Swapping residues in a nanobody against 4-hydroxyphenylpyruvate dioxygenase

Our target is a eukaryotic 4-hydroxyphenylpyruvate dioxygenase: MSAPVYTGFDHLTFTVSNAKQAASYYATRFGFRHVAYRGLETGSRDVVSHVVQQDKVVFVFESPLQPELRKDMTEDISRRGDAVKDVAFAVSDAETIYKKAVTRGAKSIHPPHEERDEHGSVILATVATYGDVQHTFVERRDYTGVFLPGFVDHKTALRWEDPLELLL

Our starting nanobody, numbered sequentially along its chain, is: QVQLVESGGGLVQAGGSLRLSCAASGSIFSNNTMGWYRQAPGKQRELVAAIDSNGRPYYADSVKGRFTISRDNAKNTVYLQMNSLKPGDTAVYYCNLQRPRLGGGPSYWGQGTQVTVSS

Backbone model:
Amino acid sequence: MSAPVYTGFDHLTFTVSNAKQAASYYATRFGFRHVAYRGLETGSRDVVSHVVQQDKVVFVFESPLQPELRKDMTEDISRRGDAVKDVAFAVSDAETIYKKAVTRGAKSIHPPHEERDEHGSVILATVATYGDVQHTFVERRDYTGVFLPGFVDHKTALRWEDPLELLL
Amino acid sequence: QVQLVESGGGLVQAGGSLRLSCAASGSIFSNNTMGWYRQAPGKQRELVAAIDSNGRPYYADSVKGRFTISRDNAKNTVYLQMNSLKPGDTAVYYCNLQRPRLGGGPSYWGQGTQVTVSS
């Protein structure tokens, strides 16, 4: 019987009105590099996500693509503006930490589940305690992708914007 | 838009068994987590069991070893086999379907089905 280990922050997720512009702002003003993308081209029809990073600091900017499908995001943006939605933690055992949190009164937002792609799998779970900020527990195990399952690297995303690639 | 319809609730004596079913219809996402929450009078709704689209289950400690969750992806149906029922299991059981996403995502709820365990 071992205690689960919080090993640090994994990333912050911001809900913003324009994820691409927010990501570009951090890249150009604060030297963050573009790391990963998830959106229409990857099969996400309701949300676009842009990931930027500097050293150990990873920010995810998300925006609704179809406001009617994500009224929660639209209402949150209207009420709070661009704001932190989720503070995610790197953990050794997402299921056990989730269980402890809900036993101590945290609200279950998403029970423990596995997400996978060709680079491996992760276990995720999400809770809320107070206010508008959620916490996602991220158990990365041996995952080797650029960020999380379903994301593509920034270089791949740039090819969808390259006019010469569209002509070939 | 997703609709969830639960069935299988009822009255049962302590030590007995029930099997709950929940069928999802509508625009079902291929990658989802289905599960069961319960709410007793005067208490908060709590997670009982969940199963992701890969078949990986999760159980609350209060039901582990007594309840078994399973799913049939072809029918978009989740099942909860409840054995060795106790009076403390009395609650309205709600089916839930959730998209796997960063920071959570939209979820859908059934109408609930009553389970009553008499002593």

Every structure and binding outcome here is predicted; nothing has been measured.

We begin with F29Q/R101L. The nanobody's F29, in CDR1, has no stable contact, and its R101, in CDR3, only grazes target R38 and E115. Computed binding goes up, making this our working design. Neither new residue does much at the interface, though binder N31 gains a hydrogen bond to target E115. We cannot say which swap matters.

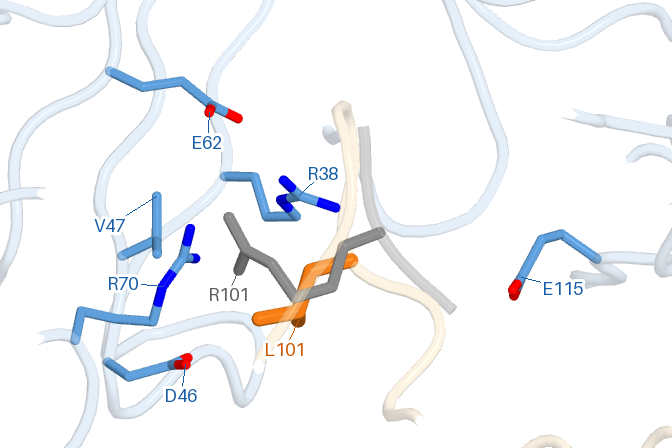
R101L with target R38, D46, R70 and E115, the old side chain gray, the new orange and the target's residues blue. Dashes in these pictures mark polar contacts in a single prediction; the discussion ignores those that don't recur across predictions.

Next is D52L/G105H. D52, in CDR2, rests on target H113 and hydrogen-bonds to the E114 backbone; G105, in CDR3, brushes target R70. Predicted affinity falls sharply. The histidine reaches target H110 and T126, but the nanobody shifts, and its positions 52 and 54 both lose their bonds to the target backbone, a plausible cost.

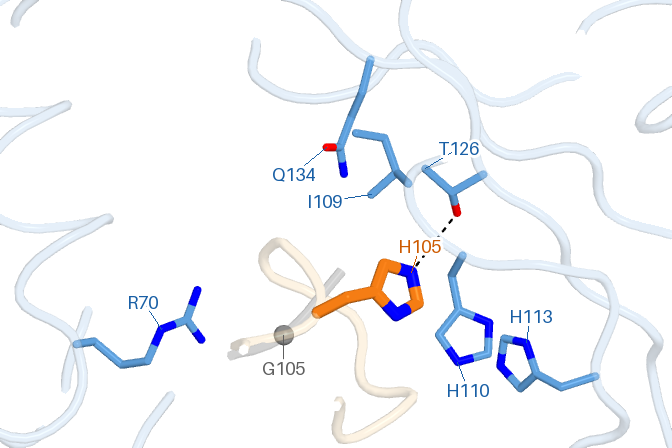
G105H with target R70, H110 and T126.

Now take G103S, where the CDR3 glycine's backbone bonds to target Q134. The modelled interaction gets stronger, and we keep the swap. Serine hydrogen-bonds to target E62 through both backbone and side chain, so its small hydroxyl probably helps anchor the loop on that carboxylate.

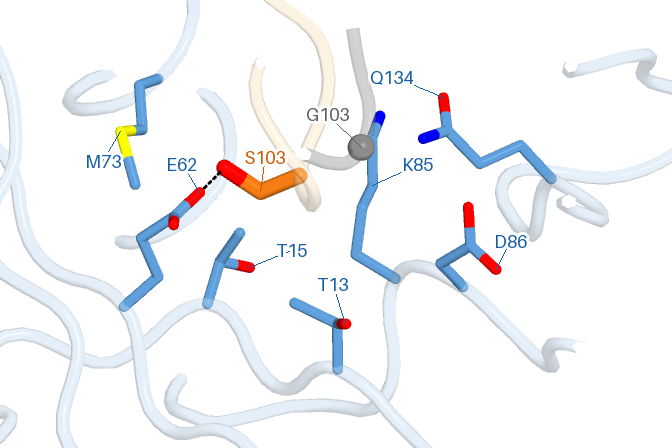
G103S with target E62 and Q134.

R99L/P106Y changes two CDR3 residues: the arginine pairs with target D46, and the proline leans on target R70. This is expected to hurt badly. Tyrosine lies against target R70 and D72, but leucine cannot replace the salt bridge, which may explain part of the loss.

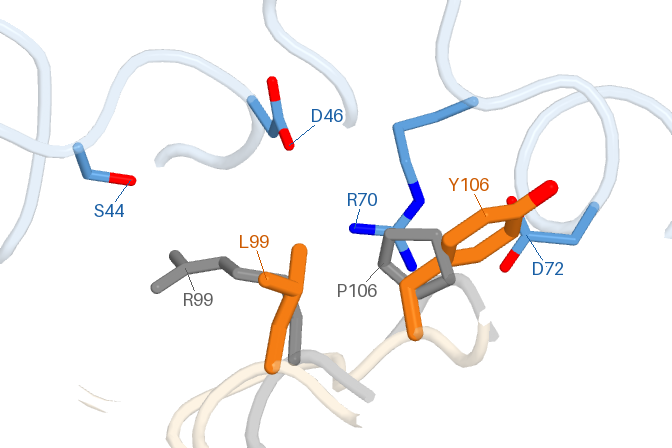
R99L/P106Y with target D46, R70 and D72.

What about N54I/S103Q? N54, in CDR2, bonds to the target's E114 backbone and touches its R116, while the serine holds target E62. Computed binding goes far down. The nanobody repositions and those hydrogen bonds disappear. Isoleucine has no polar group to offer, and glutamine may be too long.

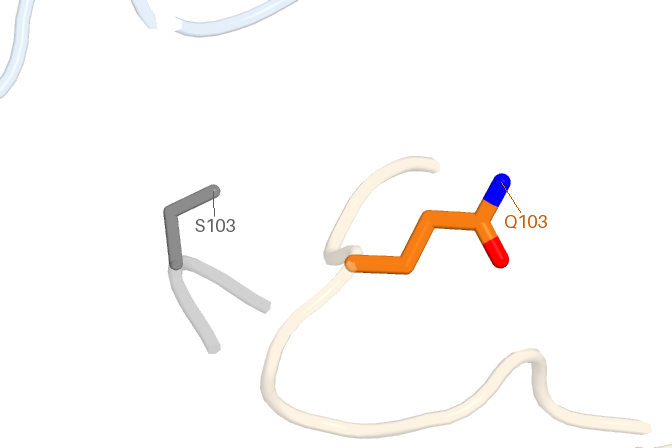
S103Q, with the old binder laid onto the new pose and no target residue near enough to draw.

In N31G/L102Y, the CDR1 asparagine bonds to target E115, and the CDR3 leucine nestles among target V60, F147, L148 and F151. Predicted affinity falls. Glycine makes no lasting contact; tyrosine adds bonds to target H11 and T13 but leaves V60 and F147. Either loss could be responsible.

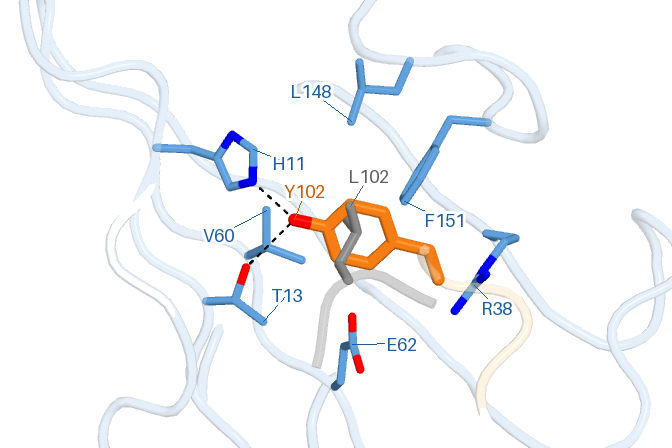
L102Y with target H11, T13, L148 and F151.

Y58H/L102N replaces that same leucine, plus a CDR2 tyrosine lying across target E95, Y98, K99 and P112. The modelled interaction gets weaker. Histidine keeps those neighbours and adds a bond to E95, whereas polar asparagine leaves the hydrophobic patch, making it the likelier cause.

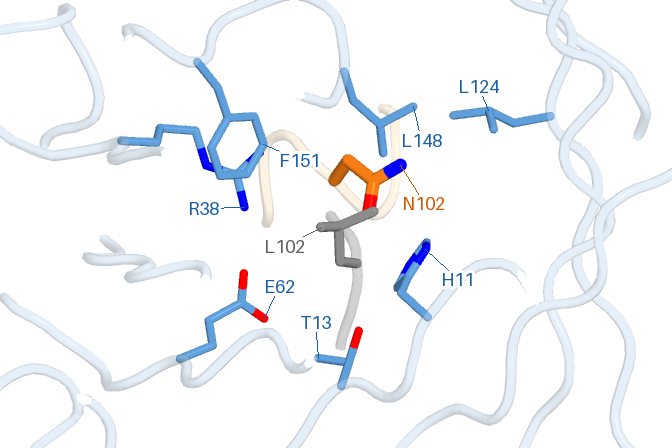
L102N with target R38, L148 and F151.

With N31L/R56K, we change the partner of target E115 and a CDR2 arginine that pairs with target E95 and touches I123. Computed binding goes down. Leucine meets E115 without a hydrogen bond, and lysine keeps only I123. Positive charge alone apparently does not secure the salt bridge.

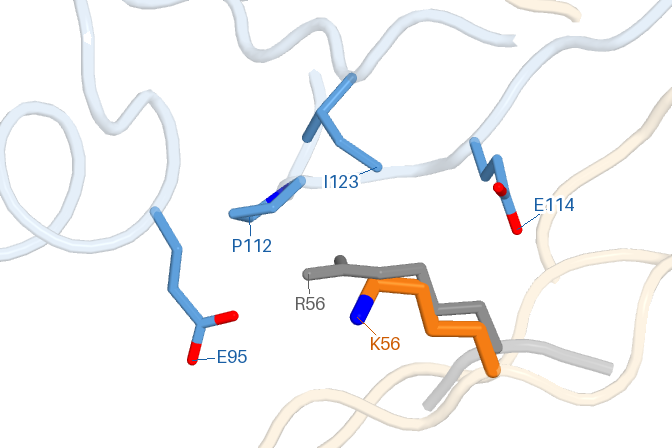
R56K with target E95 and I123.

P106R replaces just the proline resting on target R70. Predicted affinity falls steeply. Arginine bonds to the target's L69 backbone but sits near the positive R70, so repulsion is a possible reason. The working design keeps its proline.

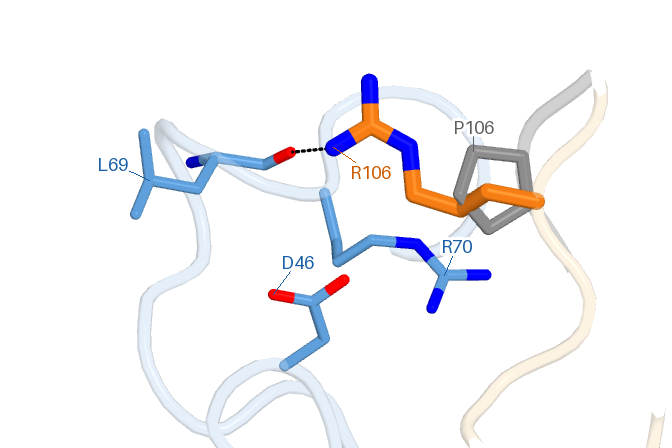
P106R with target D46, L69 and R70.

L101R/P106R makes that swap again and restores arginine where the leucine now touches target V47. The modelled interaction gets stronger, giving us a new working design. Binder R101 forms a salt bridge with target E62 and touches D86. Binder R106, still near target R70, now also pairs with D72. Since P106R alone is predicted to hurt, R101 may seat the loop so that both arginines find acidic partners.

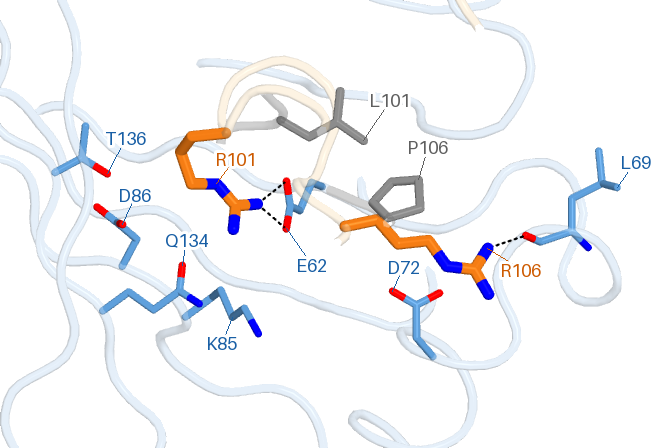
L101R/P106R with target E62, L69, D72 and D86.

From there we try A50D/G104S. The CDR2 alanine sits on target P111, and the CDR3 glycine's backbone bonds to target R70. Computed binding goes down a long way. The prediction cannot place this nanobody reliably, so contacts offer no explanation, though burying a charge against proline could be costly.

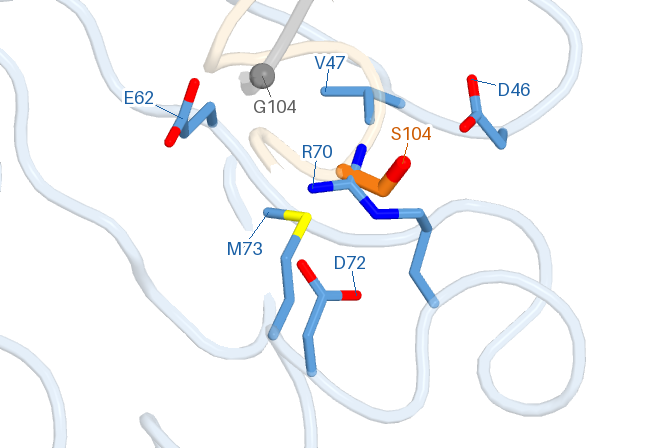
G104S, with the variant laid onto the earlier design's pose, beside target V47, E62 and R70.

R106E reverses the charge that pairs with target D72, beside L69 and R70. The modelled interaction gets much weaker. Glutamate bridges to target R70 but approaches the negative D46, and binder R101 loses its bridge to target E62. The surrounding acids seem to matter more than one attractive partner.

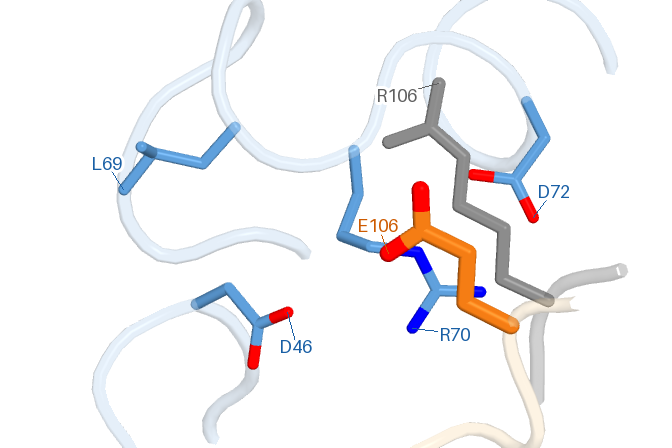
R106E with target D46, L69, R70 and D72.

Q98L/R106E combines that reversal with a swap of the CDR3 glutamine touching target H110. Predicted affinity again falls heavily. Leucine contacts target H110 and P111, but glutamate remains near target D46, and the added nonpolar contact evidently cannot compensate.

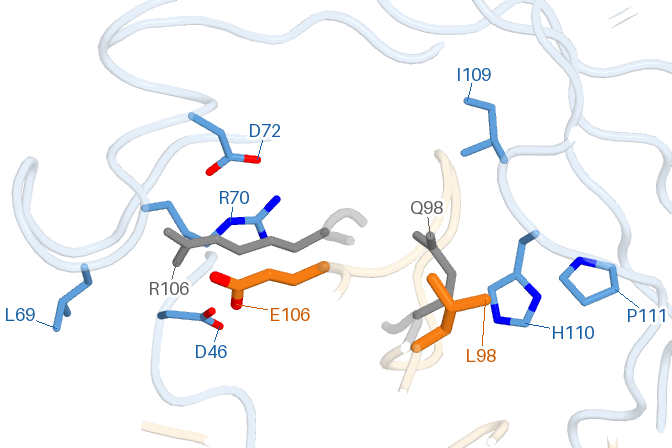
Q98L/R106E with target D46, R70, H110 and P111.

Consider A50M/R101D, replacing the alanine on target P111 and the arginine paired with target E62. It is expected to hurt greatly. Methionine still meets P111. Aspartate finds target R70 but lies close to E62, probably turning an attraction into a repulsion.

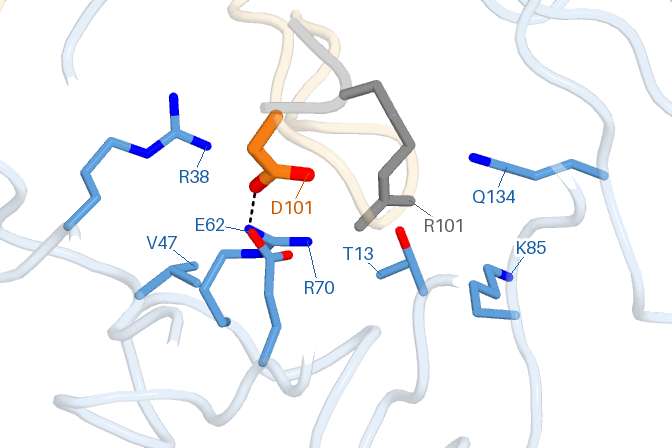
R101D with target E62 and R70.

T33Y enlarges a CDR1 residue that rests against target H110. Computed binding goes down sharply. Tyrosine adds target H113 and the E114 backbone, but the nanobody moves, and its N31 and Y37 lose their hydrogen bonds. The ring may be too bulky for the earlier fit.

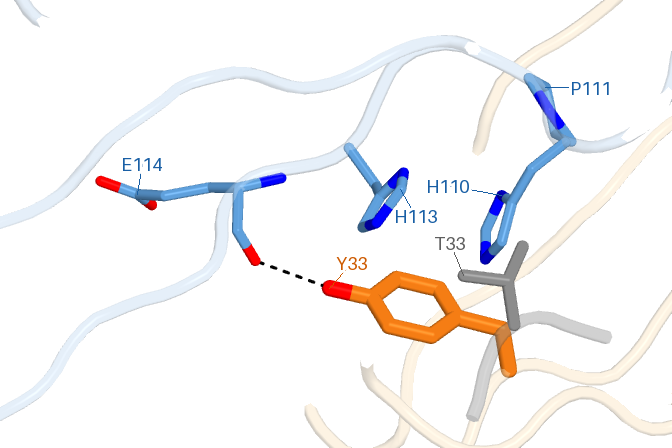
T33Y with target H110, H113 and E114.

In R56N/G104S, the arginine holds target E95 and I123, and the glycine bonds to target R70. The modelled interaction gets far weaker. Serine keeps that bond and adds one to target E62, while asparagine trades both its partners for target E114. The missing salt bridge or reduced loop flexibility could be to blame.

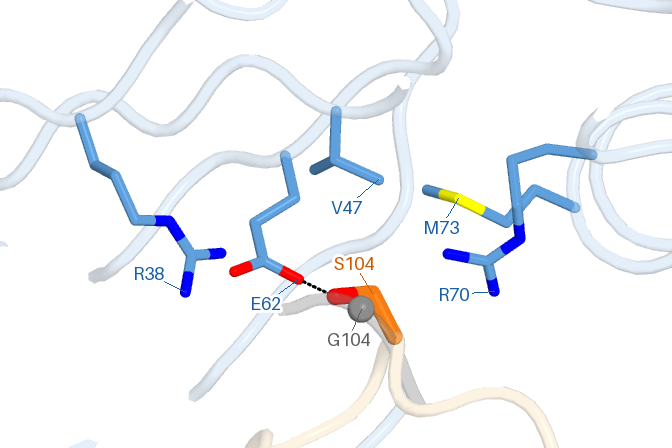
G104S with target V47, E62 and R70.

R56F/S103Q replaces the same arginine, along with a serine now bonded to target R38. We see a large fall in predicted affinity. Phenylalanine lies against target H113, E114 and I123, and glutamine merely touches target R38. Packing seems a poor substitute for the lost polar bonds.

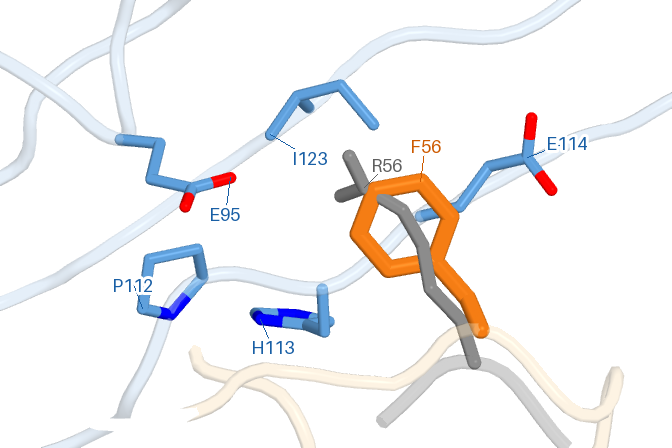
R56F with target E95, H113, E114 and I123.

R101P/R106E changes the arginines paired with target E62 and D72. Computed binding goes down. Proline touches target H110, glutamate sits near target D46, and both bridges vanish, the likely cost. The contacts do not clearly explain why the drop is milder than with R106E alone.

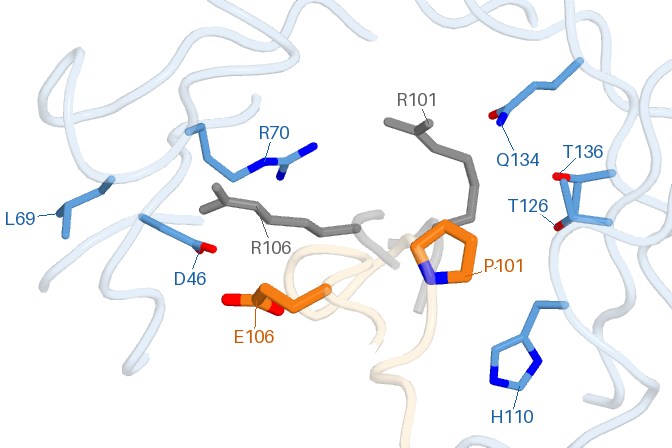
R101P/R106E with target D46, R70 and H110.

The best design overall therefore carries F29Q/G103S/P106R, with its original R101 restored. Its interface is confidently modelled, and its predicted binding is far stronger than at the start.

Its sequence is: QVQLVESGGGLVQAGGSLRLSCAASGSIQSNNTMGWYRQAPGKQRELVAAIDSNGRPYYADSVKGRFTISRDNAKNTVYLQMNSLKPGDTAVYYCNLQRPRLSGGRSYWGQGTQVTVSS

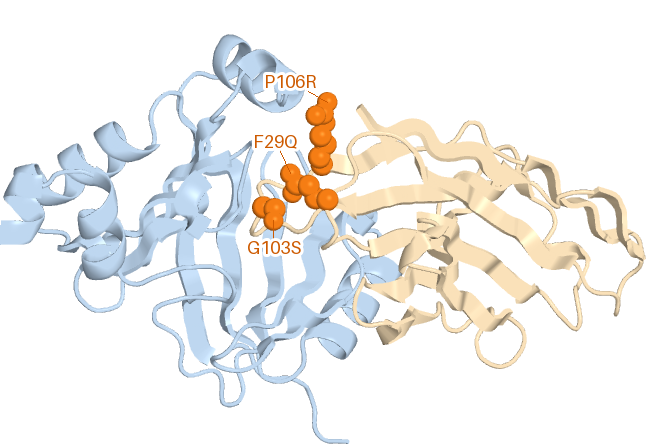
The final complex, target pale blue and binder pale orange, with side chains that differ from the start as orange spheres.

So what does this target want? In CDR3, the predictions favor arginines at 101 and 106 together, facing target E62 and D72, and a small hydrogen-bonding serine at 103. Designs with paired swaps also suggest keeping binder R99 against target D46, a hydrophobic leucine at 102 against target L148 and F151, and glycine at 104.

Elsewhere, the modelled interface rests on binder R56 pairing with target E95, the aromatic binder Y58 lying across target Y98 and K99, and the polar binder residues N31, D52 and N54 bonding to target E115 and the E114 backbone. The predictions argue against acids at binder positions 101 and 106, bulk at 33, and trading salt bridges or hydrogen bonds for packing alone. They also favor judging loop residues together, since the same arginine at 106 is expected to hurt beside binder L101 and to help in combination with R101.